A helical minibinder against a Burkholderiaceae response regulator

The starting design was a 71-residue minibinder that laid two helices against a response regulator from Burkholderiaceae. All structures and effects on binding described here are computed estimates, plausible but never measured.

Target sequence: MKVLFVDDQRDLADMMADLASGLGHETHCAYDGATALECTSREAFDIVIVDISLPDFNGEELCRLIRKGRSKKAQLIALTGHRDLSKQADLSVFDSRFLKPITVRQLRGILDRS

Starting binder: SDDDDDEEDERVYEALLEEADALMEALQALMAAIFRAPPEDRPALEEVYRYYLRELRDVVRRIRRARRARQ

Folding the sequences together gives this model.
């Protein structure tokens, strides 16, 4: 599958992308919402995994914009931190949500289903 | 039983995946601990987080190498 990881914590984003690559997938990183929107507008991703706490976008708003482009059919997955658990965010635009970092078991469940 | 490198390669790959999963669960717990910690305790916890993240990145590099060897 073609997977985009979106997280401003660069070391964490890179590690998750490298893990998914080690599971046999094509992976890309974006470290802010603007880059993610550009990437998803230029090509069709199968899965976009988004930290909802981005520095430049609300993760929900980003996903609504992604739904208007070439990646409109992508599976959209929210990653949440503990700060996000104490907030009531509308995550209904996402297909699934996980606590970050996403685990190997969770990634395999998402990626190996197809 | 002394001719099956493919079974050993698969065991190594799967063992690395399990190790990565355990480290990821530890990182989740560390993120929770850092969030709850008083400010004076956070630098020490962040050092532990960086250590585990480095360990995980090494395991992930080994996973990628092990996958290429299976192809």
């Amino acid at each position: 599958m073609k997977v985009l990881f979106v997280d401003d914590q660069r070391d964490l984003a890179d590690m998750m992308a490298d893990l998914a690559s080690g599971l046999g997938h094509e992976t890309h990183c974006a470290y802010d919402g603007a880059t993610a929107l550009e990437c998803t507008s230029r090509e069709a991703f199968d899965i976009v995994i988004v930290d909802i706490s981005l520095p430049d976008f609300n993760g929900e708003e980003l996903c609504r914009l992604i739904r208007k482009g070439r990646s409109k059919k992508a599976q959209l997955i929210a990653l949440t931190g503990h700060r996000d658990l104490s907030k009531q965010a509308d995550l209904s635009v996402f297909d699934s949500r996980f606590l970050k970092p996403i685990t190997v078991r969770q990634l395999r469940g998402i990626l190996d289903r197809s | 039983s002394d001719d099956d490198d493919d079974e050993e390669d698969e065991r190594v790959y799967e063992a690395l995946l399990e190790e990565a999963d355990a480290l990821m669960e530890a990182l989740q717990a560390l993120m929770a601990a850092i969030f709850r910690a008083p400010p004076e305790d956070r630098p020490a916890l962040e050092e532990v987080y960086r250590y585990y993240l480095r360990e995980l990145r090494d395991v992930v590099r080994r996973i990628r190498r092990a996958r290429r060897a299976r192809q």

The binder's first helix ran along the target's Pro101 loop and the helix bearing Val104, Arg105 and Arg108. Its second helix followed the target from Asp11 to Gly24, covering Met15 and Leu19. Each mutant was made from the best binder so far, called the baseline, and compared with it.

The first mutant had alanine in place of Leu56, which lay against target Met15, and glutamate in place of Arg67, which touched target Gly22, Leu23 and Gly24. It scored level with the baseline and was set aside. The binder shifted, but these positions kept all their partners except Gly24, perhaps explaining the tolerance.

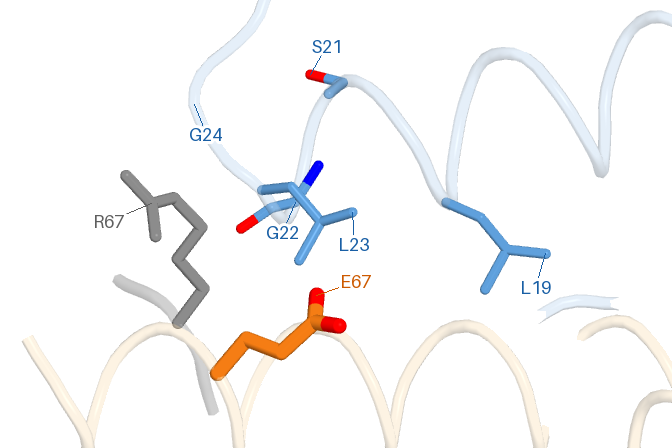
Glutamate (orange) in place of binder Arg67 (gray), with target residues including Gly22, Leu23 and Gly24 in blue. Each close-up shows one of several predicted models, with close polar atoms joined by dashes; some don't hold up in repeat predictions, and the text doesn't count them.

Next came lysine in place of Arg64, which formed a salt bridge with target Asp18. Predicted stability hardly changed, and arginine stayed. Lysine made the same bridge, suggesting that either positive side chain could serve.

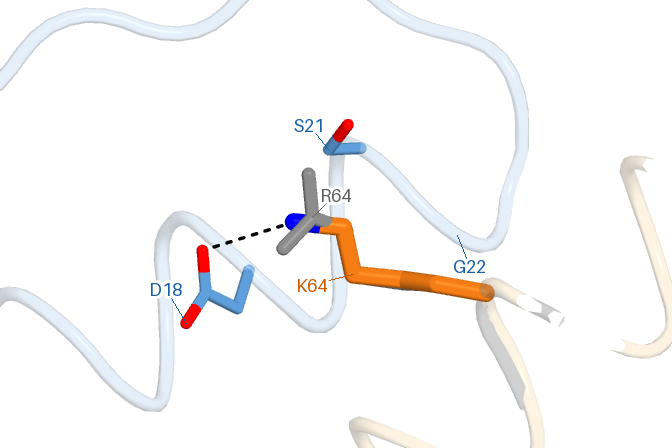
Lysine in place of Arg64, with target Asp18, Ser21 and Gly22.

Glutamine in place of Asp21, which hydrogen-bonded to the target backbone at Val104 and Arg105, was paired with arginine in place of Leu56, on target Met15. The pair scored below the baseline. In a shifted pose, Gln21 kept only the Val104 hydrogen bond, while Arg56 lay on Met15 and bridged to target Asp18. Either the lost bond or a charge beside methionine could have been responsible.

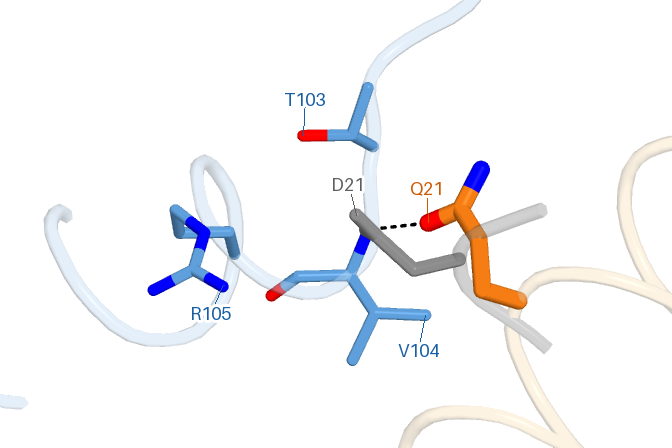
Glutamine in place of Asp21, with target Thr103, Val104 and Arg105.

Another mutant carried alanine in place of Arg64, the partner of target Asp18. This was predicted to destabilize the complex. Alanine only grazed target Gly22, so the likely cost was the bridge and packing that lysine had preserved.

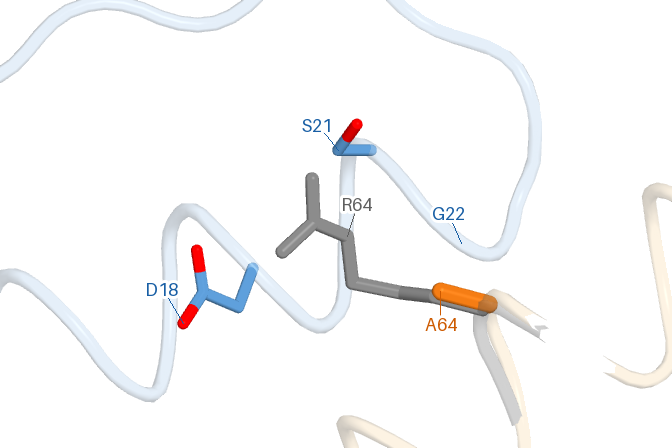
Alanine in place of Arg64, with target Asp18, Ser21 and Gly22.

Aspartate was then put in place of both Glu14, which bridged to target Arg108, and Leu53, which brushed target Asp11 and Met15. The mutant scored far below the baseline. Neither aspartate held a lasting contact, and binder Leu17 came away from target Leu23 and Val104. Asp14 may have been too short for the bridge, and Asp53 may have been repelled by Asp11, but the effects were not separated.

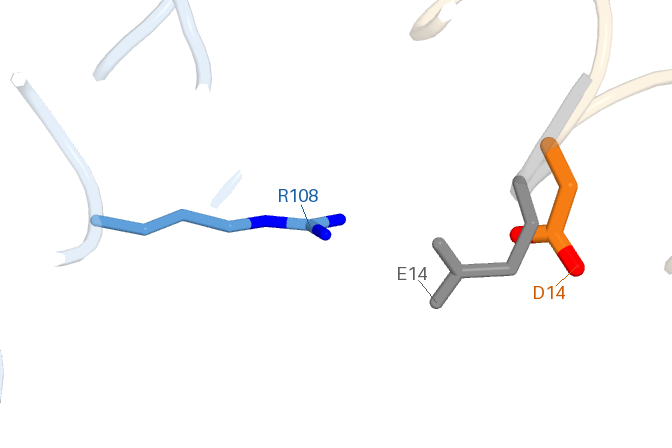
Aspartate in place of Glu14, with target Arg108.

Leucine in place of Met24 altered a residue resting on target Met15, Leu19 and Thr103. The mutation was predicted to stabilize the complex and entered the baseline. Leu24 sat against target Pro101 and Thr103. A branched, less flexible side chain may suit this loop, although contacts were lost elsewhere and the gain had no clear structural explanation.

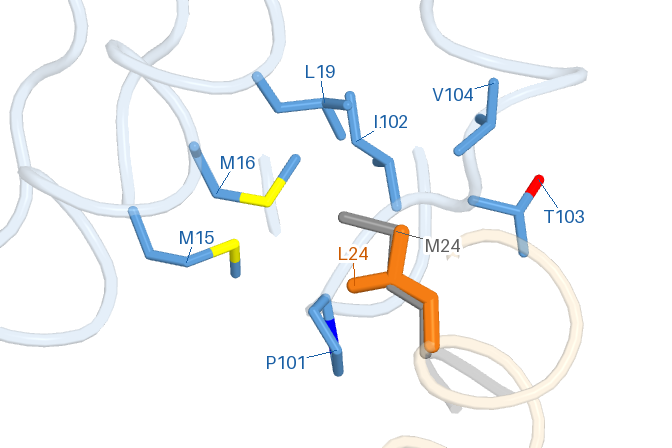
Leucine in place of Met24, with target Met15, Leu19, Pro101 and Thr103.

Isoleucine in place of Val12 enlarged a residue with no persistent target contact. The mutant scored about the same and was not kept. Ile12 also stayed off the target, so its extra carbon presumably had little to act on.

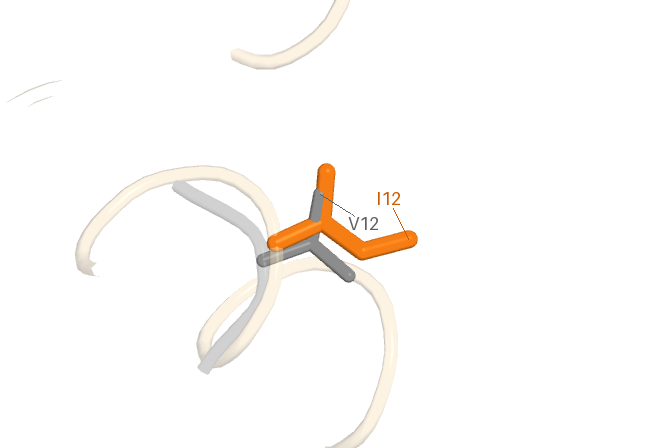
Isoleucine in place of Val12, with no target residue near enough to show.

The next mutation put asparagine in place of Leu56, against target Met15. It was predicted to destabilize the complex greatly. Asn56 scarcely reached the methionine, the binder moved, and its Glu14 lost the bridge to target Arg108. A short polar amide was probably a poor cover for the nonpolar methionine.

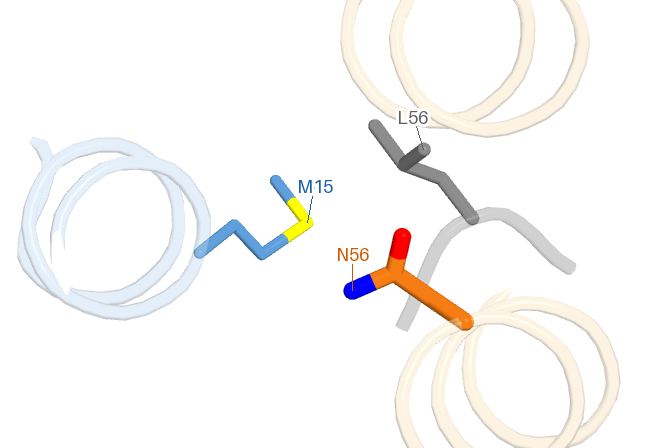
Asparagine in place of Leu56, with target Met15.

Arginine in place of Leu56, on target Met15, was then combined with glutamate in place of Arg64, which paired with target Asp18. This mutant scored far below the baseline. The pose changed, with Arg56 touching Met15 and bonding to its backbone, and Glu64 lying on target Gly22. Replacing a salt bridge with like charges plausibly hurt, though Arg56 may have shared the blame.

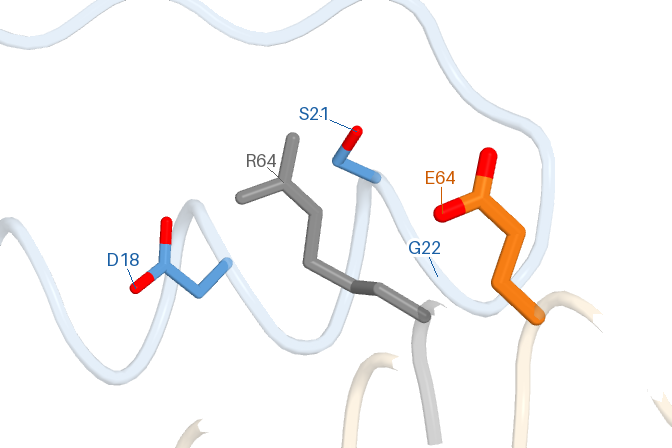
Glutamate in place of Arg64, with target Asp18, Ser21 and Gly22.

Tyrosine in place of Leu56, on target Met15, came with histidine in place of Arg67, which spanned target Gly22 to Gly24. The pair scored above the baseline, and both were carried forward. The binder resettled, with Tyr56 against Met15 and His67 against target Leu23, each also hydrogen-bonding to its partner's backbone. Rings that both pack and bond may have outweighed the lost bond from binder Tyr13 to Gly22.

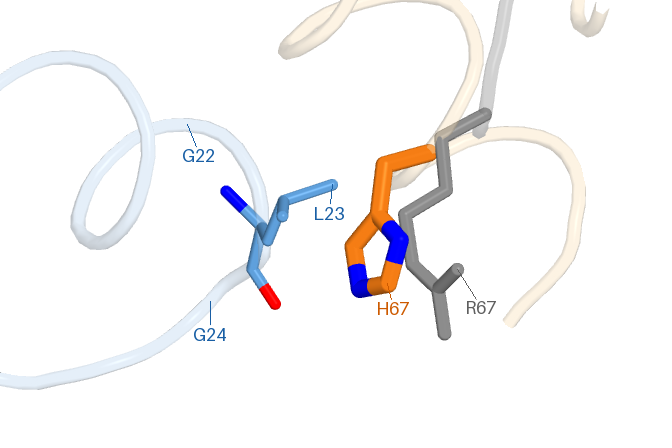
Histidine in place of Arg67, with the old binder overlaid on the new pose, beside target Gly22, Leu23 and Gly24.

Leucine was next put in place of Glu25, which had no regular partner on the target. The result scored above the baseline and replaced it. Leu25 reached target Pro101 and Thr103, probably extending the nonpolar patch beside binder Leu24. A proline ring and a threonine methyl group offer surfaces better matched to leucine than to a carboxylate.

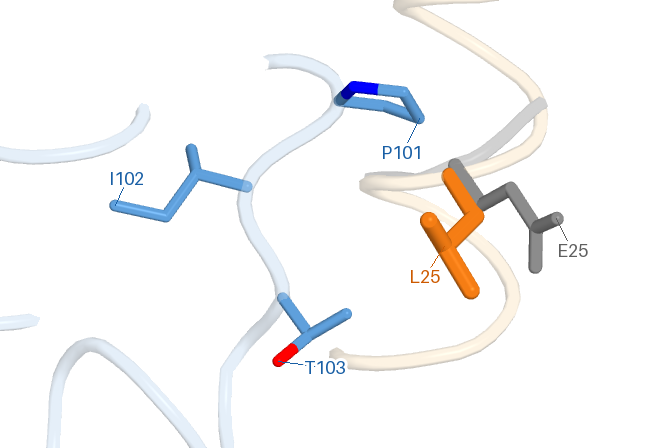
Leucine in place of Glu25, with target Pro101, Ile102 and Thr103.

Tryptophan in place of Met31 changed a residue that by now leaned on target Gln9. The prediction was a less stable complex. Trp31 touched the same glutamine and found no new partner. The rigid ring may have fitted less easily, but the contacts did not reveal why.

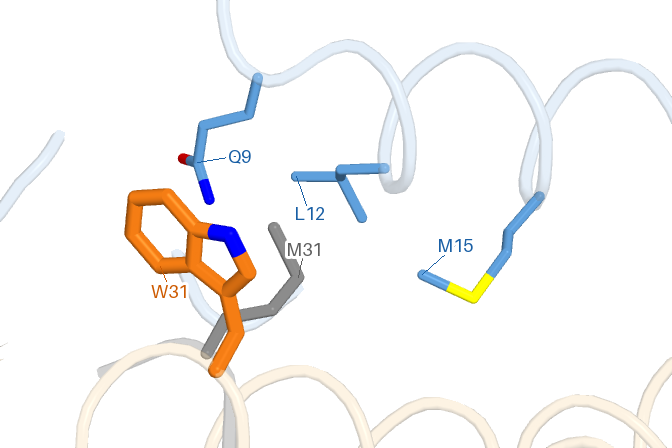
Tryptophan in place of Met31, with target Gln9, Leu12 and Met15.

Leucine in place of Tyr56 restored the original residue where tyrosine covered target Met15 and bonded to its backbone. The reversion scored far below the baseline. Leucine still touched Met15 but could not make the hydrogen bond. Because binder His67 remained, this isolated a contribution from tyrosine, probably through its hydroxyl, its broad ring or both.

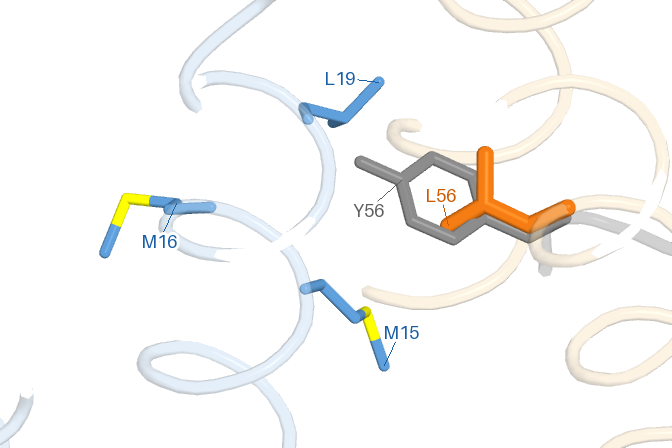
Leucine in place of Tyr56, with target Met15, Met16 and Leu19.

Asparagine in place of Asp21 neutralized a residue that now bonded to the backbone of target Val104 and bridged to target Arg105. Predicted stability was essentially unchanged, and aspartate stayed. Asn21 gave up the bridge but kept the bond and packing at Val104, suggesting that the charge was dispensable.

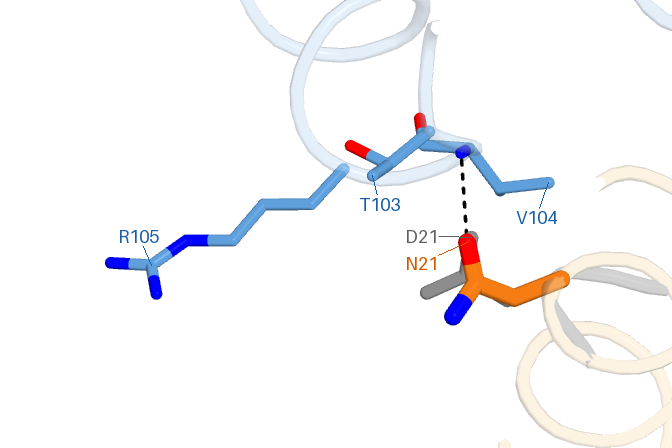
Asparagine in place of Asp21, with target Thr103, Val104 and Arg105.

Phenylalanine in place of Tyr49 removed a hydroxyl that hydrogen-bonded to target Asp11. The mutant scored alongside the baseline and was not adopted. The ring still rested on Asp11, so this hydrogen bond apparently added little, perhaps because water could replace it.

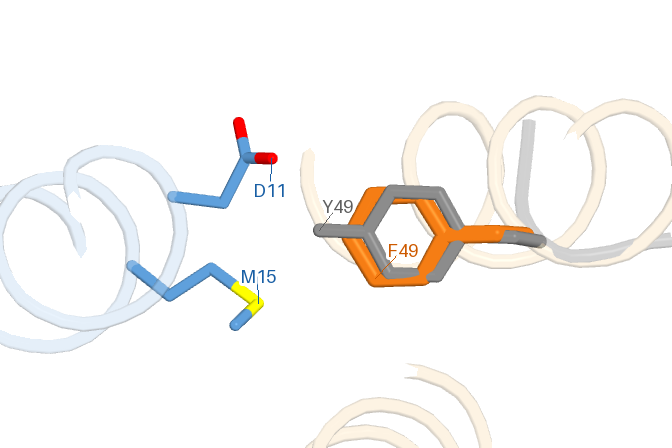
Phenylalanine in place of Tyr49, with target Asp11 and Met15.

Asparagine in place of Asp21, beside target Val104 and Arg105, was then joined by alanine in place of Arg64, which now bonded to target Ser21 and touched Gly22. The pair was predicted to be neutral, and the baseline stood. Asn21 held Val104, and Ala64 still met Gly22. Alanine had been costly here earlier, but arginine no longer bridged to target Asp18 and presumably had less to lose.

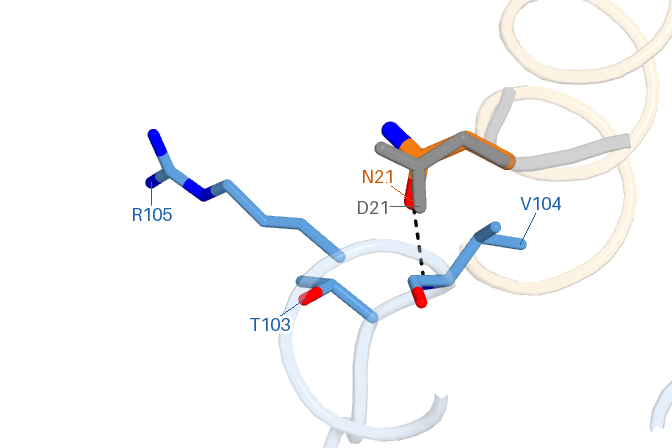
Asparagine in place of Asp21 in the double mutant, with target Thr103, Val104 and Arg105.

Leucine in place of Arg70 changed a position near the binder's end that had no lasting target contact. It scored much like the baseline and was dropped. Binder Tyr13 gained a contact with target Leu23, but Leu70 stayed outside the interface, which probably explained the indifference.

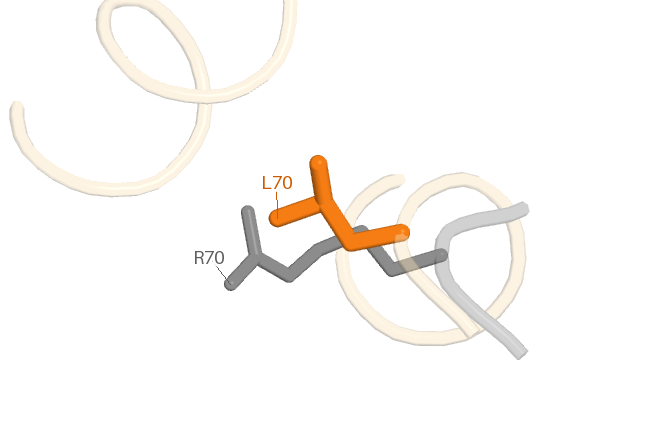
Leucine in place of Arg70, with no target residue near enough to show.

Methionine was put in place of both Asp21, the partner of target Val104 and Arg105, and Leu27, which touched target Met15. Together they were predicted to destabilize the complex severely. Met27 still met Met15, while Met21 lay on Val104 without the backbone bond or salt bridge. Binder Leu24 and Leu25 also left target Thr103. The missing bond and disturbed packing were likely causes, although a cost from Met27 could not be excluded.

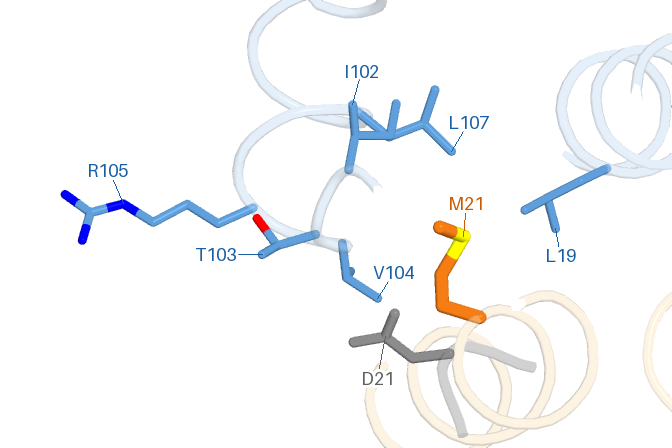
Methionine in place of Asp21, with target residues including Thr103, Val104 and Arg105.

The best design therefore carried leucine in place of both Met24 and Glu25, tyrosine in place of Leu56 and histidine in place of Arg67. It scored far above the starting design, and its interface was predicted with confidence.

Final binder: SDDDDDEEDERVYEALLEEADALLLALQALMAAIFRAPPEDRPALEEVYRYYLREYRDVVRRIRRAHRARQ

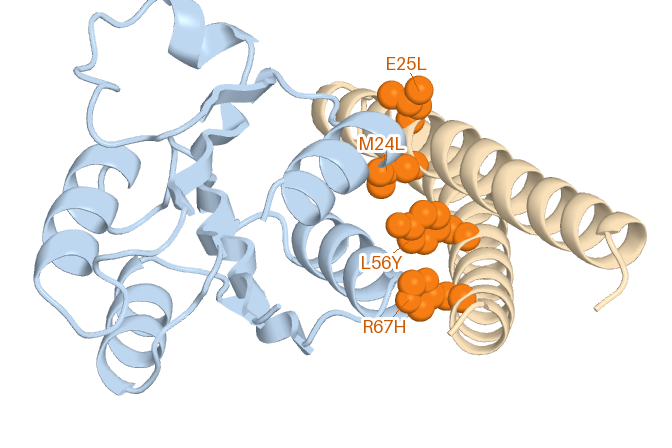
The final complex, with the target pale blue, the binder pale orange and the side chains that differ from the start as orange spheres.

Against this target, the predictions favored nonpolar cover for Met15 and the Pro101 to Thr103 loop, supported by hydrogen bonds to the target backbone. On the binder, that meant tyrosine at position 56, leucines at 24 and 25, and a short hydrogen-bond acceptor, aspartate or asparagine, at 21 facing target Val104. Binder His67 on target Leu23, Glu14 on target Arg108, and Leu27 and Leu53 on target Met15 belonged to the favored interface, though none was tested alone. A positive charge at binder position 64 appeared useful only while it reached target Asp18, and either tyrosine or phenylalanine served at 49.

The predictions disfavored asparagine at binder position 56, a return to leucine there, and tryptophan at 31. On the weaker evidence of double mutants, they also argued against arginine at 56, longer side chains at 21, aspartate at 14 and 53, and glutamate at 64. Mutations away from the interface, at 12 and 70, brought no predicted gain.